Mutations in a Minibinder Against a DUF2188 Domain-Containing Protein

The target is a DUF2188 domain-containing protein from an unclassified Devosia, and the binder is an 88-residue minibinder.

Target sequence: MTIYRLIPSAPPEDAGWQLALNHGEVVVRAHSTGEARAVAALEEASIRAHGVPPTTTQVVASAFRNEKLYTVKQDDSGAFDDAGPVRVLRGEFLFPVGYEGLKID
Starting binder sequence: SNLDSPADLAAQVTAVSEAVVREYEKTGDPELASKRGIAKAQEFASRISIDNYNKLMAAVDYLKFHFKDGDPLSVEEVLRRIREVMQQ

Structure prediction before any mutation:
Amino acid sequence: MTIYRLIPSAPPEDAGWQLALNHGEVVVRAHSTGEARAVAALEEASIRAHGVPPTTTQVVASAFRNEKLYTVKQDDSGAFDDAGPVRVLRGEFLFPVGYEGLKID
Amino acid sequence: SNLDSPADLAAQVTAVSEAVVREYEKTGDPELASKRGIAKAQEFASRISIDNYNKLMAAVDYLKFHFKDGDPLSVEEVLRRIREVMQQ
């Protein structure tokens, strides 16, 4: 497996940040860049479910699946174990309505 | 929503993923393939939870980025990975 770093790459003023949360950098163990984006977005959705009930009129966008907001790069530092299940290895996820975020370490 | 069981999700992920792959095989266009996958997911949208709809969208985007980024995985391996990831 490969270690991927998901990096917010759009400027802070980009209109996309009005519709999706900037969680900062996130590290994911995955088989590909597409898997890394999917896993991060699903972790974001899982964390959000603890804090805010969904409404029938809203589908919350994920910045991780938006290539204009997030760039994915391979992490070759050796700081993370590339053996193990596909998952988020590090990240601090924010909630949209002022609940405390979740830190994964 | 009444189509949210793990078995329902697995069938829906399969249906959406196959729609994306078939359109990509026909056109060679990842964006058109993505639109076909979204249209397929929308057939389920009123009968599934937001969480499961988001999994279908993640599957569509996974395949879109696979085709756009030219990663070394085969389509068969990507489809296997999608099913595993969405079961978590």

The structures and effects below are all computed, by comparing interface scores from a structure prediction model; none is measured.

The starting design is the first template, and its Tyr62 lies on the binder's third helix. There it packs against the target's Gly34 and Glu35 and hydrogen-bonds to Glu35. The mutation Tyr62Glu replaces the aromatic ring with a shorter, acidic side chain. Predicted binding is much weaker, and the model no longer places the binder with confidence, so no new contacts can be read. A likely reason is the loss of the ring, made worse by setting one acid near another. The template stays as it was.

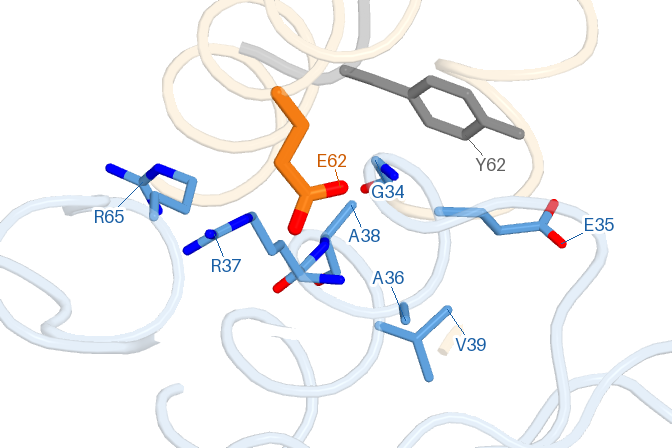
Tyr62Glu laid onto the earlier design's pose, with the old side chain gray, the new one orange and target residues including Gly34, Glu35 and Arg37 blue. Here and below, any dashes link polar atoms that lie close in one sampled model; only those that persist from model to model count as bonds in the text.

Gln87 sits near the end of the binder's fourth helix and has no steady contact with the target. Gln87Met exchanges its polar side chain for a hydrophobic one of similar length. Predicted binding is stronger, and Met87 is carried into the template. The contacts don't explain the gain: Met87 touches nothing on the target either, and nearby Val85 even loses its packing against the target's Val39.

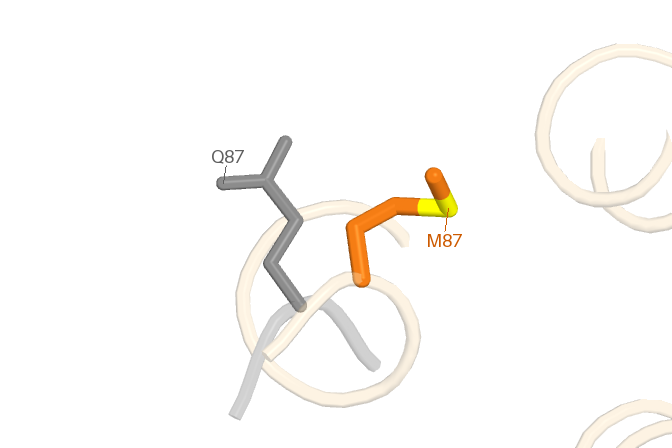
Gln87Met, with no target residue close enough to be drawn.

Arg81, also on the fourth helix, packs on and hydrogen-bonds to the target's His31 and forms a salt bridge with Glu35. Arg81Asn puts a shorter, uncharged side chain in its place. The variant's predicted binding is much weaker, and its pose is too uncertain to show what Asn81 touches. Losing the charge that pairs with Glu35 probably contributes. Arg81 remains in the template.

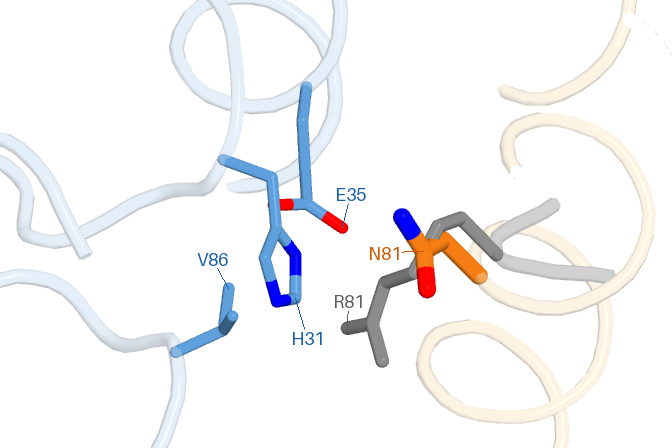
Arg81Asn beside the target's His31, Glu35 and Val86.

Ala58 is a small residue on the third helix, resting against the target's Leu42. Ala58Phe fills the same position with a large aromatic ring. This variant, too, has much weaker predicted binding, although Phe58 now reaches Ala38, Val39 and Leu42. The binder shifts on the target: Asn54 meets Ala45, Asp61 meets Ala38 and Phe65 meets Gly34, while Tyr62 leaves Gly34. The added contacts don't account for the loss; perhaps the bulky ring forces a shift that the rest of the interface accommodates poorly. Ala58 is kept.

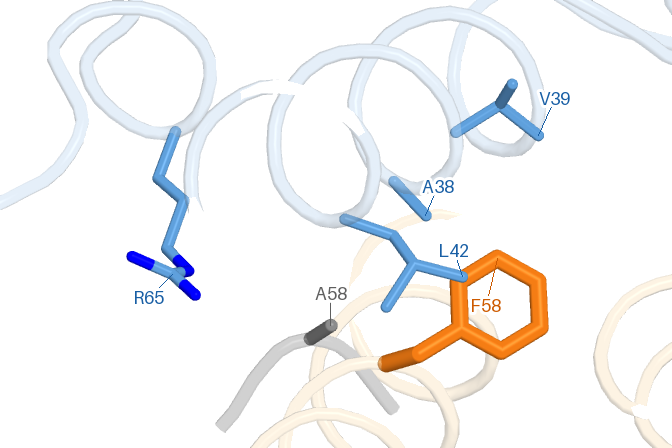
Ala58Phe near the target's Ala38, Val39, Leu42 and Arg65.

Phe65, further along the third helix, packs against the target's Arg37, Arg65 and Glu67. Phe65Gln swaps the ring for a polar, flexible amide. Predicted binding becomes much weaker, and no dependable placement of the binder emerges. The amide probably can't replace the broad hydrophobic surface of phenylalanine. The template is unchanged.

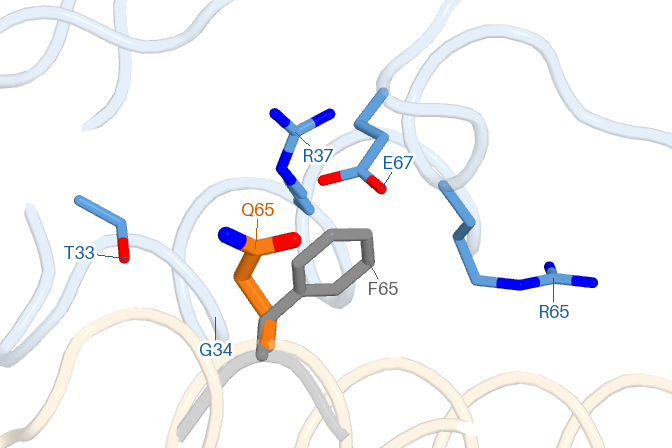
Phe65Gln laid onto the earlier design's pose, near the target's Gly34, Arg37, Arg65 and Glu67.

Arg81Met returns to the position that touches His31 and pairs with Glu35. Unlike asparagine, methionine is long, but it too is uncharged. The prediction is again much weaker binding, without a pose firm enough to interpret. Since a long side chain fares no better here than a short one, the missing positive charge is a plausible cause. The template keeps Arg81.

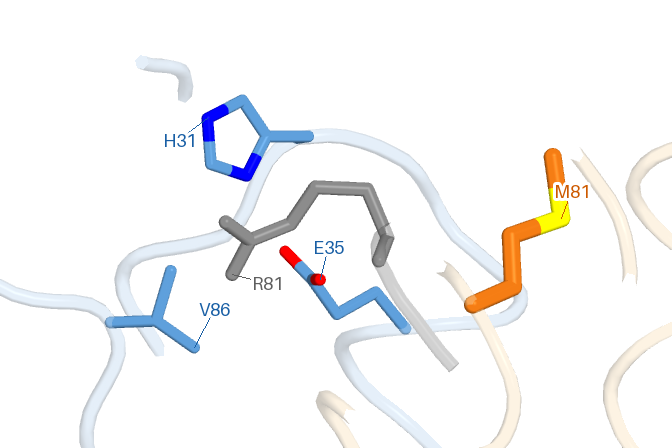
Arg81Met laid onto the earlier design's pose, beside the target's His31, Glu35 and Val86.

Pro72 lies in the loop between the third and fourth helices, without steady contact with the target. Pro72Asp replaces its rigid ring with an acidic side chain. Here predicted binding is stronger, and Asp72 joins Met87 in the template. Asp72 makes no steady contact either, so the interface gives no reason for the gain.

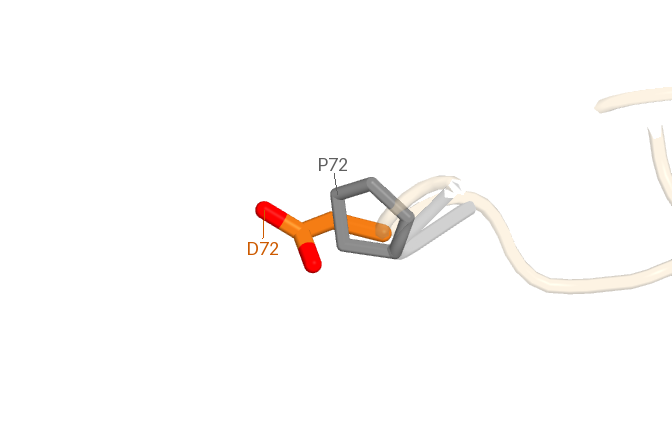
Pro72Asp, with no target residue close enough to be drawn.

The next variant combines Ala58Leu + Phe65Pro + Leu73Ile. Ala58 packs on the target's Leu42, Phe65 on Arg37, Arg65 and Glu67, and Leu73, in the loop, only grazes His31 and Ser32. Together the mutations make predicted binding much weaker, and the binder has no reliable pose. Proline tends to disrupt helices, so Phe65Pro is a reasonable suspect, but the three effects can't be separated. None is carried forward.

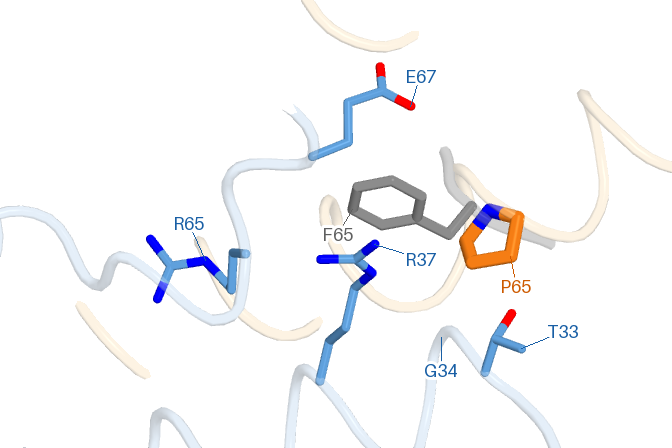
Phe65Pro, from the triple variant, laid onto the earlier design's pose near the target's Gly34, Arg37, Arg65 and Glu67.

Asp69, near the end of the third helix, hydrogen-bonds to the target's Thr33. Asp69Ser leaves a smaller side chain that is still polar but has no charge. Predicted binding is much weaker, and the new contacts can't be judged because the pose is uncertain. Serine may simply be too short to keep the link to Thr33. Asp69 stays.

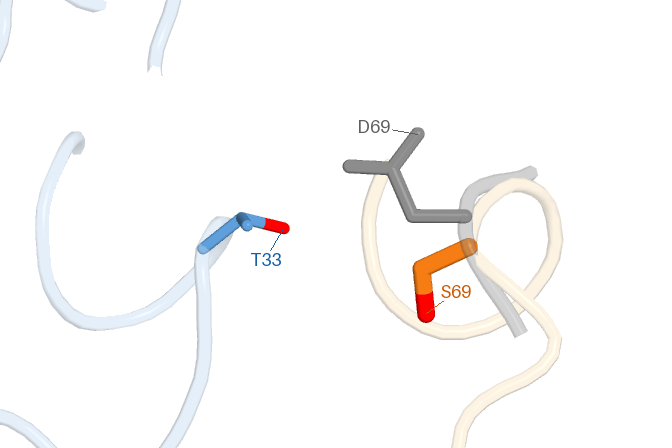
Asp69Ser laid onto the earlier design's pose, near the target's Thr33.

Glu76, on the fourth helix, has no steady contact with the target. Glu76Asp shortens the side chain and preserves its negative charge. Predicted binding is essentially unchanged, and Asp76 is equally free of target contacts. That fits a mild change away from the interface. With no gain to keep, the template retains Glu76.

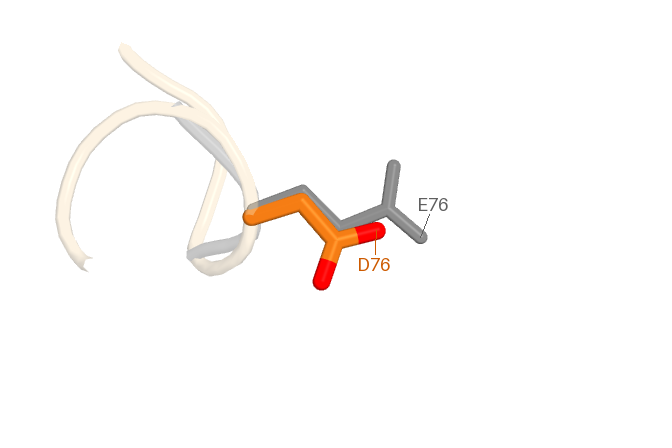
Glu76Asp, with no target residue close enough to be drawn.

Another triple variant carries Phe65Trp + Asp71Tyr + Met86Leu. Phe65 has its packing on Arg37, Arg65 and Glu67, Asp71 packs on the target's Ser32 from the loop, and Met86 rests on Leu42 from the fourth helix. Predicted binding is much weaker, again with no trustworthy pose. Two of the mutations add considerable bulk, which may be hard to fit, but nothing here shows which one does the harm. The template is unaltered.

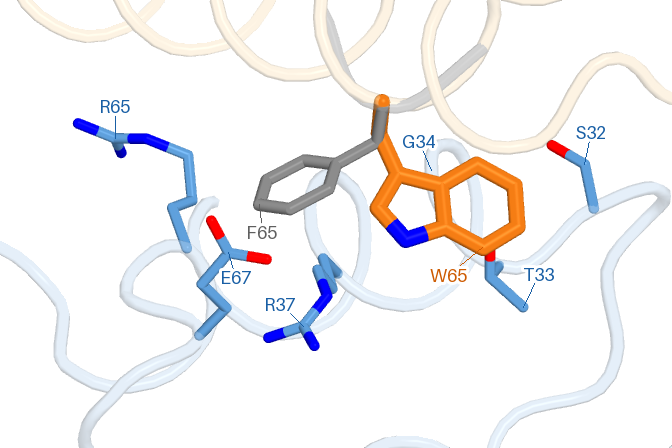
Phe65Trp, from the triple variant, laid onto the earlier design's pose near the target's Ser32, Gly34, Arg37 and Arg65.

Phe65Tyr is a much subtler mutation at the same position: the ring stays and gains a hydroxyl group. Even so, predicted binding is much weaker, and the model can't settle the binder's position. An aromatic ring alone is evidently not enough in this prediction; the added polar group may be poorly tolerated. Phe65 remains.

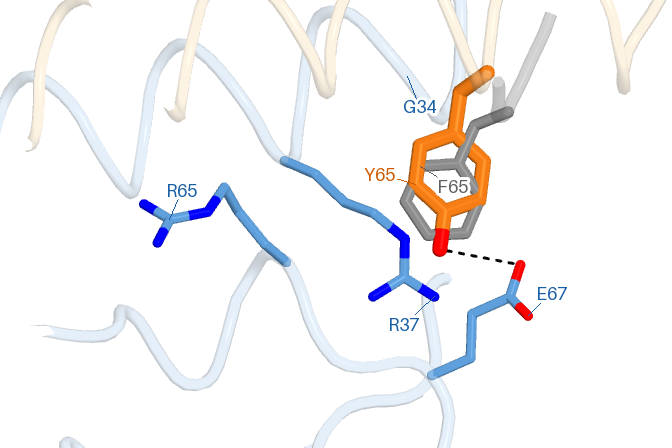
Phe65Tyr near the target's Gly34, Arg37, Arg65 and Glu67.

Tyr62Lys tests a basic side chain where Tyr62 packs on Gly34 and Glu35 and hydrogen-bonds to Glu35. Predicted binding is much weaker, with no clear pose. Lysine could in principle attract Glu35, yet it does no better than the acidic glutamate did. The shared loss of the aromatic ring is therefore the simpler explanation. The template keeps Tyr62.

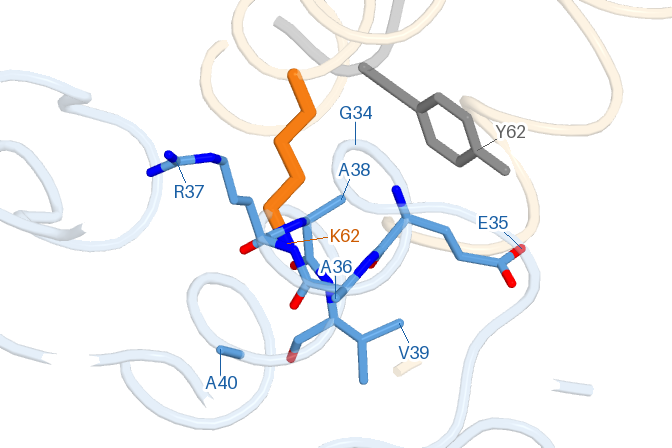
Tyr62Lys laid onto the earlier design's pose, near the target's Gly34, Glu35, Arg37 and Ala38.

Asp61, on the third helix, packs against the target's Arg65 and forms a salt bridge with it. Asp61Tyr trades the negative charge for a large aromatic ring. Predicted binding is much weaker. Tyr61 still packs on Arg65, while Asn54 gains contact with Ala45 and Tyr62 with Ala38. What disappears is the salt bridge, a loss that the extra packing apparently doesn't repay. Asp61 is retained.

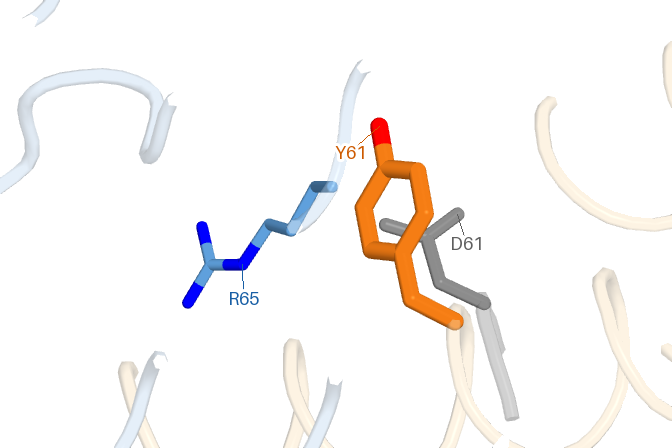
Asp61Tyr beside the target's Arg65.

The next variant joins Ala58Phe + Asp69Tyr + Arg81Asn. In the template, Ala58 touches Leu42, Asp69 hydrogen-bonds to Thr33, and Arg81 contacts His31 and pairs with Glu35. Predicted binding is stronger, and all three mutations enter the template. The binder shifts: Phe58 packs on Ala38, Val39 and Leu42, Tyr69 packs on and hydrogen-bonds to Glu67, and Asn81 keeps both kinds of contact with His31. Ile50, Asp51 and Asn54 also gain contacts with Ala49, His50 and Ala45. Ala58Phe and Arg81Asn were each harmful alone, so the gain may depend on the combination; Asp69Tyr has not been tried by itself.

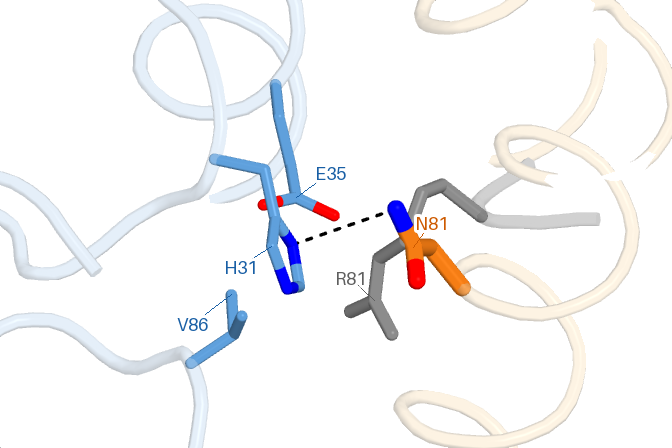
Arg81Asn, from the triple variant, beside the target's His31, Glu35 and Val86.

Asn81Glu now replaces the asparagine that packs on and hydrogen-bonds to His31. The new side chain is longer and negatively charged. Predicted binding is much weaker, and the binder's placement is no longer dependable. Repulsion from the target's nearby Glu35 is a likely contributor. Asn81 stays in the template.

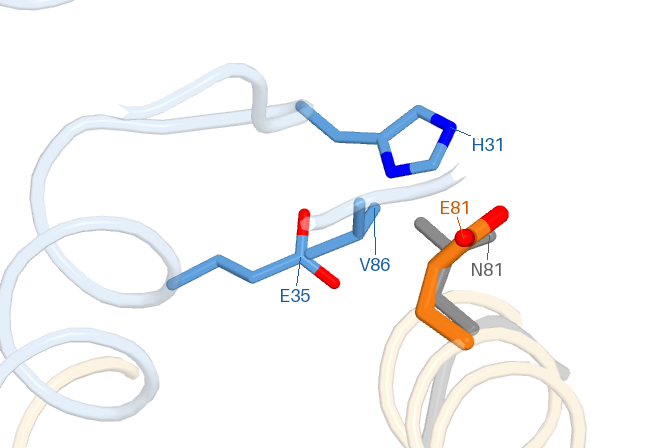
Asn81Glu beside the target's His31, Glu35 and Val86.

Asp4Asn + Gly70Asp + Leu73Asp changes three loop residues. Asp4 and Gly70 have no steady target contact, and Leu73 only brushes His31. Predicted binding is weaker. Asp73 makes only slight contact with His31 and Ser32, while Tyr62 loses its hydrogen bond to Glu35 and Asp71 its packing on Ser32. Those losses fit the result, but the responsible mutation can't be identified. The template is left as it was.

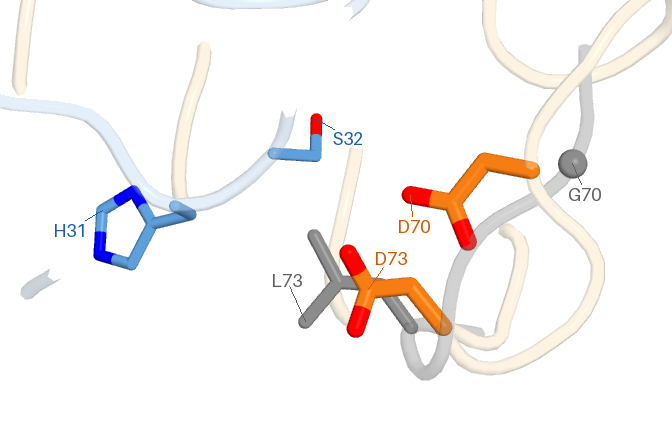
Leu73Asp and Gly70Asp near the target's His31 and Ser32.

The overall best design is the template carrying Ala58Phe, Asp69Tyr, Pro72Asp, Arg81Asn and Gln87Met. Its predicted binding is much stronger than that of the starting design, and its modelled interface is confident.

Final binder sequence: SNLDSPADLAAQVTAVSEAVVREYEKTGDPELASKRGIAKAQEFASRISIDNYNKLMFAVDYLKFHFKYGDDLSVEEVLRNIREVMMQ

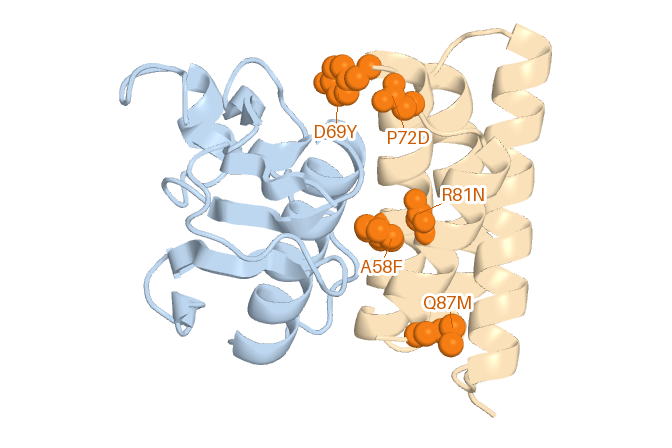
The whole final complex, with the target pale blue, the binder pale orange and the side chains that differ from the start shown as orange spheres.

For this target, the predictions favor a third helix that carries most of the interface. Position 65 needs phenylalanine: it packs on Gly34, Arg37, Ala38 and Arg65, and glutamine and tyrosine both fail there, as do the combinations containing proline or tryptophan. Position 62 favors tyrosine, which meets Glu35; neither an acidic nor a basic replacement works. Position 61 favors an acid to pair with Arg65, and a tyrosine that merely packs there is not enough.

Other positions depend on their surroundings. Phenylalanine at 58 covers the hydrophobic patch of Ala38, Val39 and Leu42, but is favored only alongside Tyr69 and Asn81. Tyr69 reaches Glu67, though its own share of the gain is unknown, and serine there is unfavorable. At position 81, arginine suits the original pose and asparagine the shifted one; both touch His31. Methionine fails in the first setting and glutamate in the second, so an acid near Glu35 is best avoided.

Away from direct contact, Met87 and Asp72 are favored for reasons the interface doesn't reveal, while shortening Glu76 changes little. The connecting loop deserves caution, since adding acids at 70 and 73, together with the change at 4, weakens predicted binding.